Q: A glutamate next to a lysine, near the end of a helix, stands out in this site on the bacterial enzyme 3-deoxy-D-manno-octulosonate 8-phosphate phosphatase KdsC.

The target sequence is MSYKKKLSQITTFIFDVDGVLTDGSVILESSGEMVRTMHTKDGYALQHAVKKGFHIVIISGGSSVMVKKRLEGLGIEHIYLGKDHKLPVLNEHLQKHNISINQVLYMGDDIPDLPCLKEVGVSSCPNDASVEVREVCDYISHINGGKGCVRDVLEQTMRIQNKWMDDDAYSW

The starting nanobody is QLQLVESGGGLVQAGGSLRLSCTASGSTRPVGWFRQGPGKEREFVAYIGWRSGDTYYADSVKGRFTISRDNAKNTLYLQMNSLKSEDTAVYYCAAQGLDSTEGYVWGKGTRVTVSS

Modelled complex:
């Protein structure tokens, strides 16, 4: 099955945070907080995908109240932070919501994402993902983590499904 | 419609062993085991990747349980060694279809009781 034909079947997107929604950098504050930067083009695409009925899931090893608040503000309801092992979380979530793994697009950037990337319907990564991740992915975005790579895969998928440009696209 | 037949559950003493099996019909294939203990939510136990063949285990069973699959028989196995009272649960087999857009298919479960 071709990559673009696989995209036509996607109902669910799963994203890592660091190195995917962010560039992987943190600002280390004296309080012990680790501050991250997220791209507004990804924010638009995530919110648009939620409005169009896509199931969006976040699975991250990191923990941040501000990351959670940002993602909730985009309408994302399924946020798993502080998770050391991602594949059990993915499997339990898909079981709970009765979602086929064949309809999942997953974007990850580093070795902890490999167990999930090897099993999903469409595996993807940002341009600057680790060598091991790039070697297993169906799609490598030309855009680096935190610079719009999440929008890249959302926009491609939604265009193939004729869900990108419509009346909902012009408003928040 | 029952697409999965689980077997191998029973009563066993702590430290003992059991082997669970799950046979799926035709177009579905078994990929994982979950369990639900008394008063607990259903939890992941083990998974064997359909595409990769790689195995994955919950930390609580790692080193004691072994998942395997016989593709010719369309059967999934869970070898459970060094059983503990905490392993007492109903064990569910999970399967998925080739190119299916449906979610996981579940069996009725098989009960494992570990006595001290």
């Amino acid at each position: 099955m071709s990559y673009k034909k696989k995209l036509s079947q996607i109902t669910t997107f799963i994203f890592d945070v660091d190195g995917v929604l962010t560039d992987g950098s943190v600002i280390l504050e004296s309080s012990g907080e680790m501050v991250r930067t997220m791209h507004t083009k990804d924010g638009y695409a995530l919110q648009h995908a939620v409005k169009k009925g896509f199931h969006i899931v976040i699975i991250s090893g990191g923990s941040s109240v501000m990351v959670k608040k940002r993602l909730e503000g985009l309408g994302i309801e399924h946020i798993y932070l502080g998770k050391d092992h991602k594949l059990p979380v993915l499997n339990e979530h898909l079981q709970k919501h009765n979602i086929s793994i064949n309809q999942v697009l997953y974007m990850g950037d580093d070795i902890p994402d490999l167990p999930c990337l090897k099993e999903v319907g469409v595996s993807s990564c940002p341009n600057d993902a680790s060598v091991e991740v790039r070697e297993v992915c169906d799609y490598i975005s030309h855009i680096n983590g935190g610079k719009g790579c999440v929008r890249d895969v959302l926009e491609q998928t939604m265009r193939i499904q004729n869900k990108w440009m419509d009346d909902d696209a012009y408003s928040w | 419609q029952l697409q999965l037949v689980e077997s191998g559950g029973g009563l066993v003493q702590a430290g003992g062993s059991l082997r669970l099996s799950c046979t799926a019909s035709g177009s579905t294939r078994p990929v994982g085991w979950f369990r639900q203990g008394p008063g607990k939510e259903r939890e992941f136990v083990a998974y064997i990747g359909w595409r990769s063949g790689d195995t994955y285990y919950a930390d609580s069973v790692k080193g004691r349980f072994t998942i395997s699959r016989d593709n010719a028989k369309n059967t999934l196995y869970l070898q459970m060694n060094s059983l503990k009272s905490e392993d007492t649960a109903v064990y569910y087999c999970a399967a998925q279809g080739l190119d299916s857009t449906e979610g996981y298919v579940w069996g009725k479960g098989t009960r494992v009781t570990v006595s001290s």

How do they meet?

A: Every structure and outcome here comes from prediction, and none from measurement. Numbering runs sequentially along each chain, with no antibody scheme. That glutamate, target E119, hydrogen-bonds with binder S52 and has a backbone hydrogen bond with binder W50, while target K118 forms a salt bridge with binder D54. The binder's aromatic F34, F44, Y47, Y56, Y104 and W106 cover the target helix from L87 to Q95. Binder residues 100 to 102 run along the adjoining target loop.

Q: What does the swap G53D do?

A: The variant is superior to the start by the score. Neither glycine nor aspartate keeps a steady contact with the target. Nearby, binder R51 gains a hydrogen bond to the backbone of target V120, while binder F34 leaves target E92. Aspartate is less flexible than glycine, so it may help indirectly by shaping the loop. This variant becomes the template, the best design so far, on which further swaps are made.

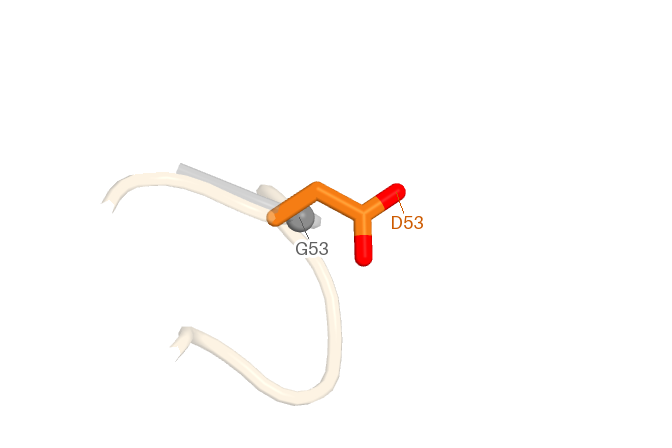
Binder G53D, with the old side chain gray and the new one orange; target residues, blue in close-ups, are too distant to appear here. Each close-up shows one of several predicted models, with close polar atoms joined by dashes; some don't hold up in repeat predictions, and the text doesn't count them.

Q: How about Y47T?

A: It is inferior by the score, so the template stands. The framework tyrosine lies against target L87, N91 and E119 and hydrogen-bonds to E119. With threonine, the nanobody cannot be placed reliably. The short side chain probably lacks the ring's reach.

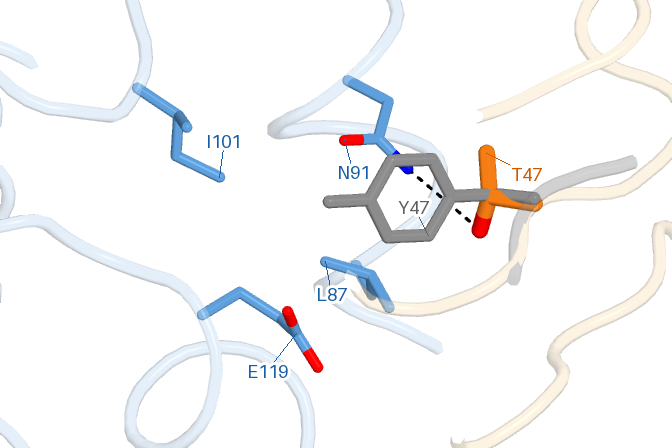
Binder Y47T beside target L87, N91, I101 and E119.

Q: And Q96S/T101S?

A: By the score, that pair is far inferior. In the template, binder Q96 grazes target I101, and binder T101 rests on target Q103. The variant gives no dependable pose. Both side chains shrink, which may cost packing, but their effects cannot be separated.

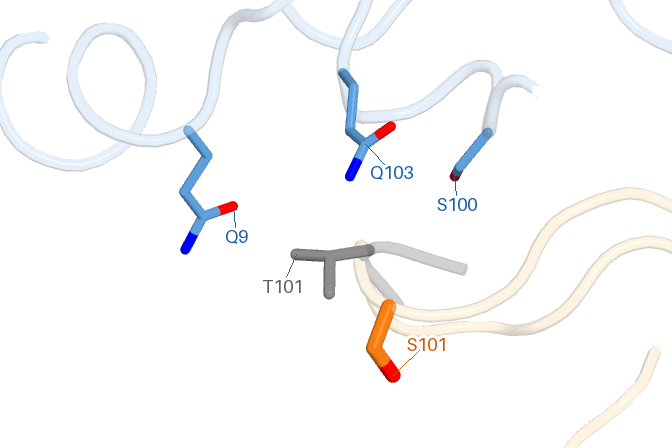
Binder T101S with target Q9, S100 and Q103.

Q: What happens with T101I alone?

A: The result is inferior by the score. Threonine sits against target Q103, whereas isoleucine, though larger, only brushes it. This polar patch may suit a small side chain with a hydroxyl better than a hydrocarbon.

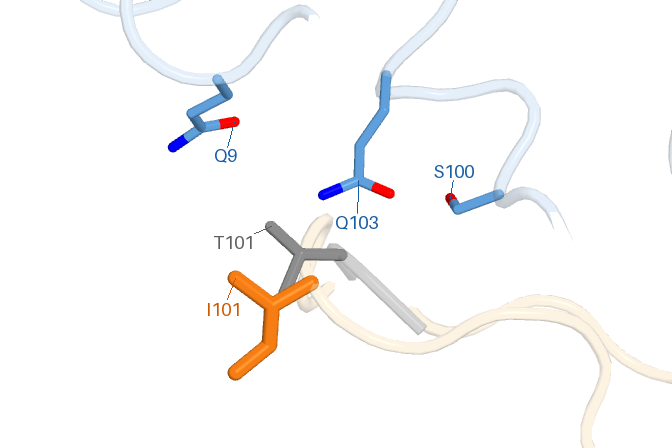
Binder T101I near target Q9, S100 and Q103.

Q: D99S/E102S removes two negative charges. How does it fare?

A: It comes out inferior by the score. Binder D99 touches target M1 in the template, and binder E102 shares a backbone hydrogen bond with target S100. Serine could in principle keep a backbone bond, but the new arrangement is too uncertain to show what changes or which swap matters.

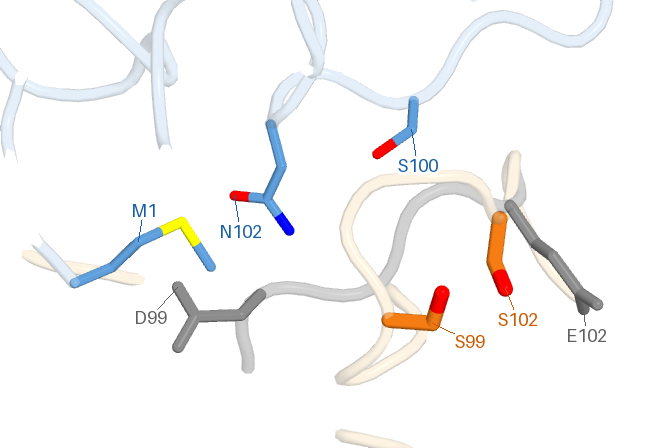
Binder D99S/E102S with target M1, S100 and N102.

Q: What about a ring in that loop, with L98Y?

A: The score rates it inferior. Leucine makes only glancing contact with target N102, and the tyrosine variant has no trustworthy placement. So light a contact does not explain the decline.

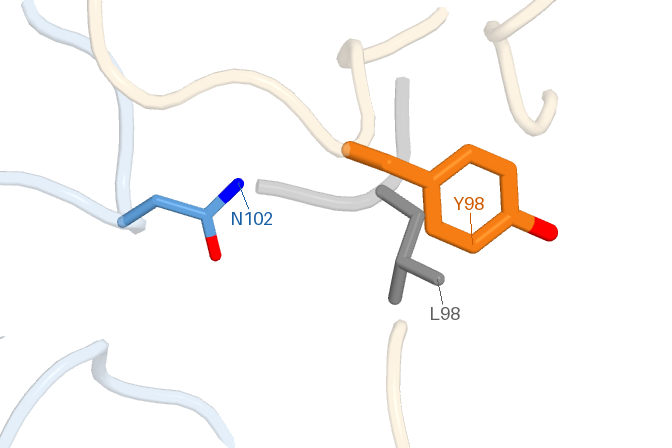
Binder L98Y next to target N102.

Q: How does S52D compare?

A: It is far inferior by the score. Serine nestles against target K118 and hydrogen-bonds to E119; with aspartate, no convincing complex emerges. A likely reason is that a hydrogen-bond donor gives way to a negative charge right beside the glutamate.

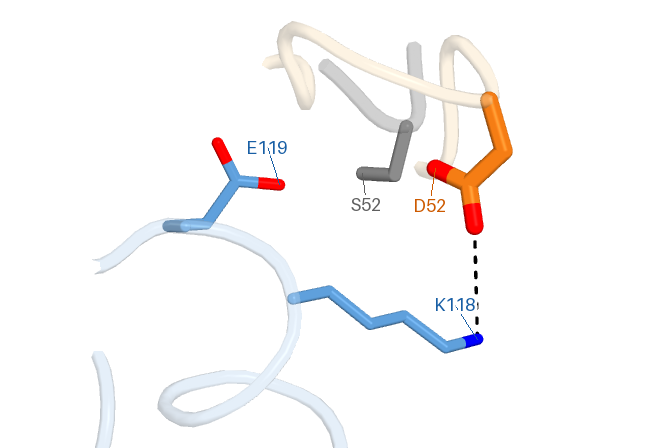
Binder S52D facing target K118 and E119.

Q: And R29Y/E102T?

A: This variant is inferior by the score. Binder R29 has no lasting target contact in the template, while binder E102 has its backbone bond with target S100. The variant's pose is unresolved, and the contacts do not say which swap is responsible.

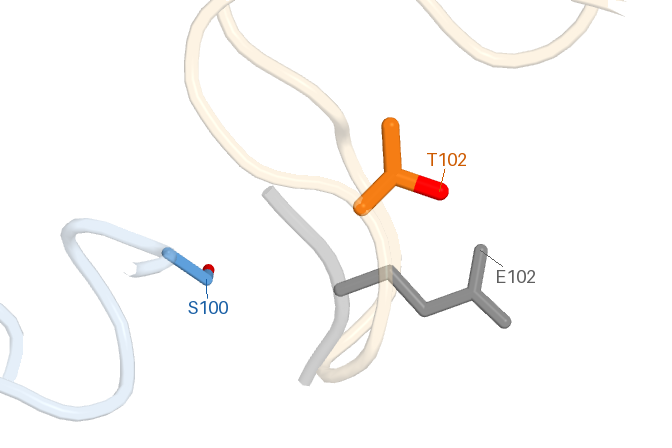
Binder E102T beside target S100.

Q: What does Y56V give?

A: A design that is far inferior by the score. The tyrosine lies on target L87 and P115, nonpolar surfaces that suit a broad ring. Valine is probably too short to cover them, though the variant yields no reliable pose to confirm that.

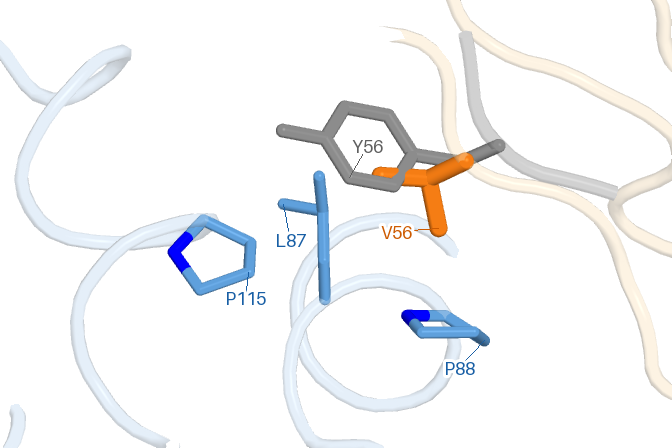
Binder Y56V with target L87, P88 and P115.

Q: What if glycine gains a side chain, as in G103N?

A: By the score, it is far inferior. The glycine skims target N98, I99 and S100, and the asparagine variant cannot be positioned with confidence. There may be little room between the two loops, or the binder may need a backbone shape that glycine adopts most easily.

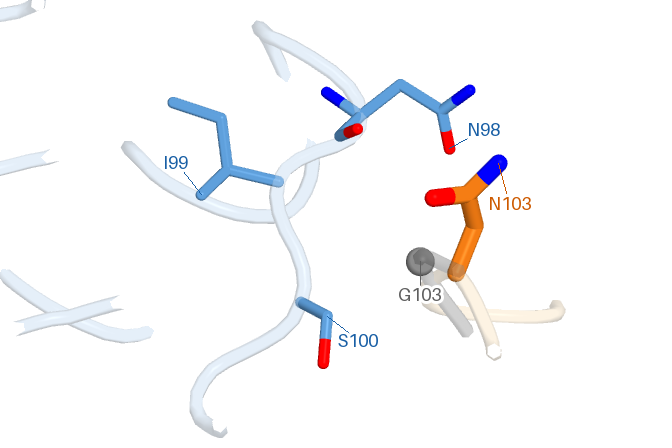
Binder G103N alongside target N98, I99 and S100.

Q: How does W50I/E102T do?

A: It is superior by the score. Both positions keep their backbone hydrogen bonds, binder 50 with target E119 and binder 102 with target S100. New backbone bonds join binder D99, S100 and Y104 to target N102, Q103 and N98, respectively. Meanwhile binder Y47 loses its packing and hydrogen bond with target E119, and binder R51 its bond to target V120.

Closer pairing with the target loop may outweigh those losses. Neither swap can take the credit alone, and E102T also appears in an inferior variant. Both join G53D in the template.

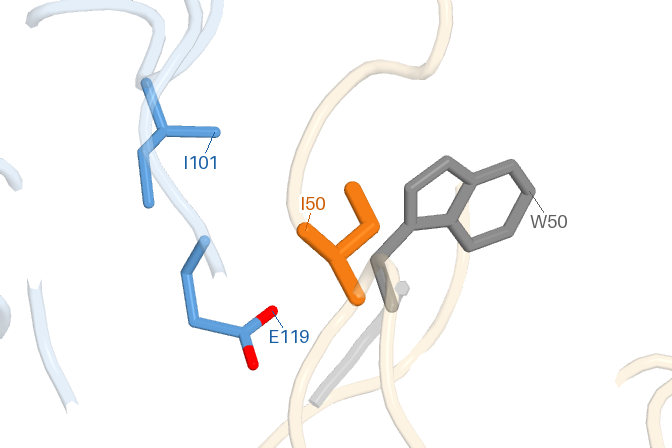
Binder W50I with target I101 and E119.

Q: On that template, what does Y47S do?

A: It proves inferior by the score. Tyrosine presses on target L87 and N91, whereas serine scarcely reaches N91, and binder R51 also stops packing against target E119. Together with Y47T, this suggests that a hydroxyl on a short side chain cannot stand in for the ring.

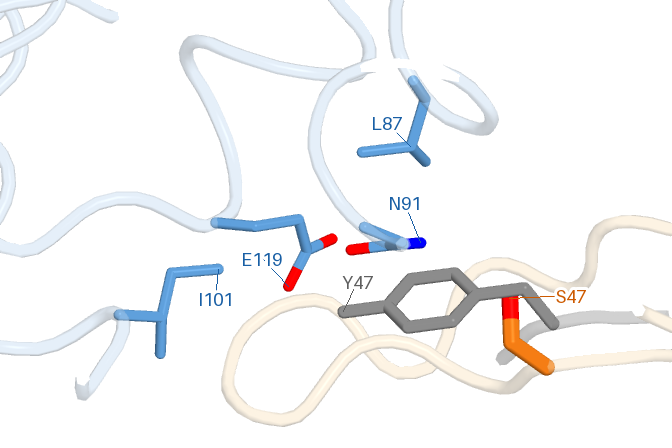
Binder Y47S near target L87, N91, I101 and E119.

Q: And I50Y?

A: By the score, this one is superior. Tyrosine keeps isoleucine's backbone bond with target E119, adds packing against target I101 and N102, and hydrogen-bonds to N102. A ring with a polar tip plausibly suits that pairing of hydrocarbon and amide.

Contacts shift elsewhere too. Binder F34 meets target Q95, and binder Y56 trades target P115 for P88 and a hydrogen bond to N91. Binder F44 leaves target P88, and binder Y47 leaves target L87. The template now carries Y50.

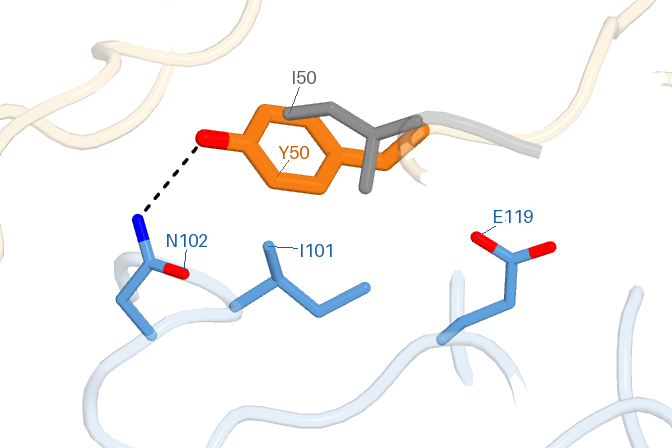
Binder I50Y with target I101, N102 and E119.

Q: What comes of Y47H/G103V?

A: The pair is far inferior by the score. In the template, binder Y47 rests on target N91, and binder G103 lightly touches target N98, I99 and S100. No credible pose appears for the variant. Losing the glycine may hurt, as G103N suggests, but the histidine could contribute too.

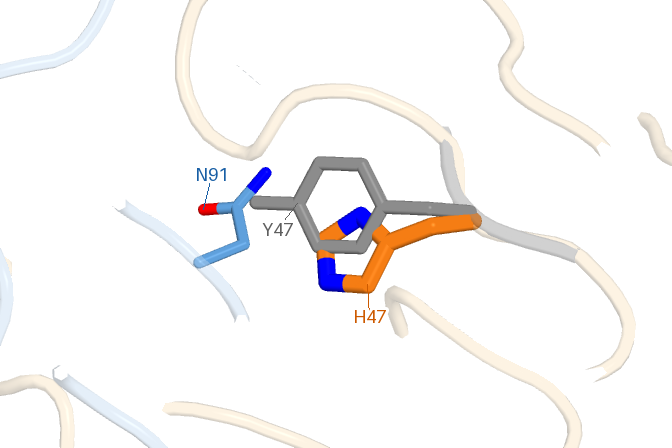
Binder Y47H near target N91, with the variant laid onto the earlier design's pose.

Q: What about replacing two tyrosines, with Y47Q/Y56M?

A: That is inferior by the score. Glutamine still contacts target N91, and methionine still covers target L87, P88 and N91, but the hydrogen bond from binder Y56 to N91 is gone. That loss, or the greater flexibility of both side chains, may account for the result.

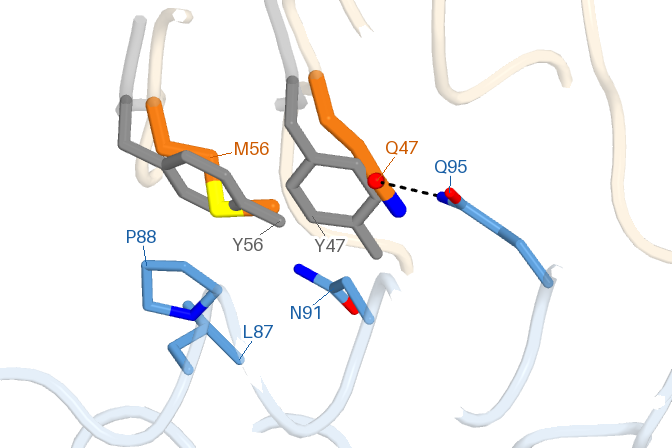
Binder Y47Q/Y56M against target L87, P88, N91 and Q95.

Q: How does S52R/Y104V turn out?

A: Far inferior by the score. Arginine lies against target K118 and retains the backbone bond with E119, but loses serine's side-chain bond to it. Valine keeps tyrosine's contact with target Q95 and its backbone bond with N98, but misses L94. Binder D54 is no longer close to the like-charged target E119, yet that relief is apparently not enough. Either swap could drive the decline.

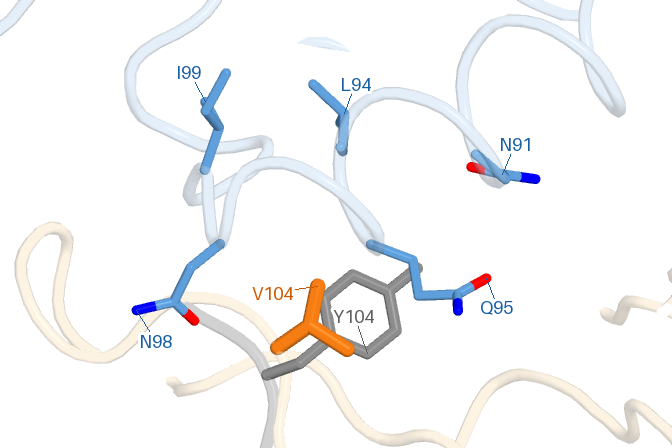
Binder Y104V among target N91, L94, Q95, N98 and I99.

Q: And R51T/Y104W?

A: The score marks it as far inferior. Binder R51 hydrogen-bonds to target N102 and to the backbone of E119, while binder Y104 sits on target L94 and Q95. The variant has no well-defined placement. Threonine may fall short of arginine's partners, or tryptophan may crowd the helix.

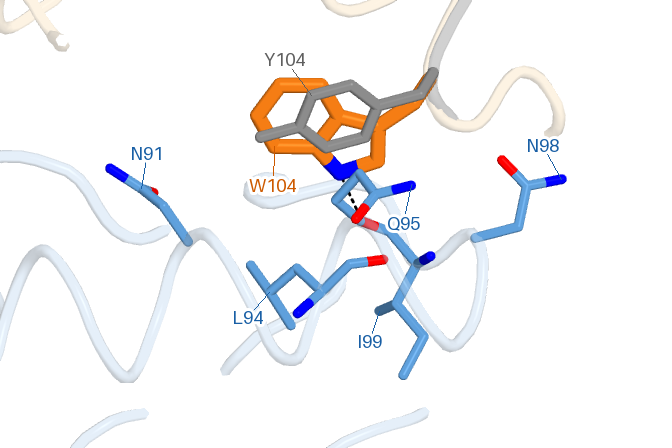
Binder Y104W with target N91, L94, Q95, N98 and I99.

Q: What does Y104L do by itself?

A: It is far inferior by the score. Tyrosine provides packing on target L94 and Q95 along with a backbone bond to N98, and leucine leaves the pose uncertain. With only this position changed, the inference is that hydrophobicity alone does not replace tyrosine's flat ring and polar tip.

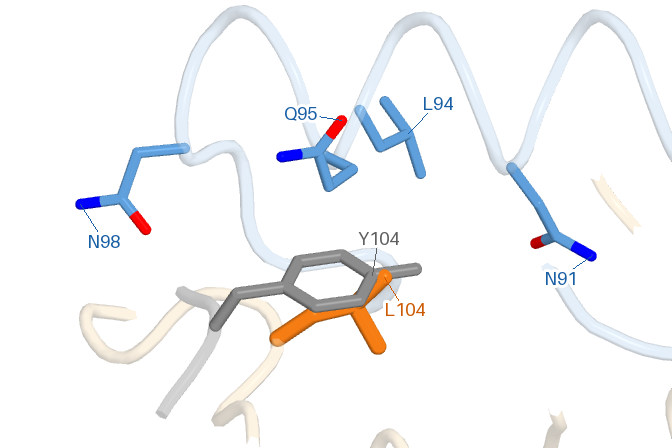
Binder Y104L beside target N91, L94, Q95 and N98.

Q: Which design is best overall?

A: The one carrying W50Y/G53D/E102T relative to the start. It is far superior to the starting nanobody by the score, and its interface is predicted with moderate confidence.

Its sequence is QLQLVESGGGLVQAGGSLRLSCTASGSTRPVGWFRQGPGKEREFVAYIGYRSDDTYYADSVKGRFTISRDNAKNTLYLQMNSLKSEDTAVYYCAAQGLDSTTGYVWGKGTRVTVSS

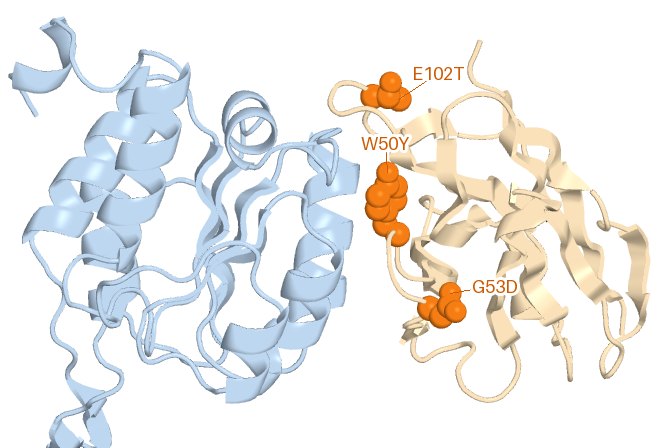
The whole final complex, with the target pale blue, the binder pale orange and the side chains that differ from the start as orange spheres.

Q: So what does this target want from a binder?

A: The predictions favor aromatic side chains over the target helix from L87 to Q95: tyrosines at binder 47, 56 and 104, accompanied by the untested F34 and W106. Around target E119 and N102, they favor hydrogen-bond donors, with tyrosine at binder 50, arginine retained at 51 and a small serine at 52. Binder D54 pairs with target K118, though it also lies near E119, and aspartate is preferred to glycine at binder 53.

Along the target loop from N98 to Q103, they favor backbone hydrogen bonds, with glycine kept at binder 103, threonine at 101 and leucine at 98. They weigh against shortening the tyrosines on the helix, placing an acid at binder 52, or adding bulk at binder 98, 101 or 103.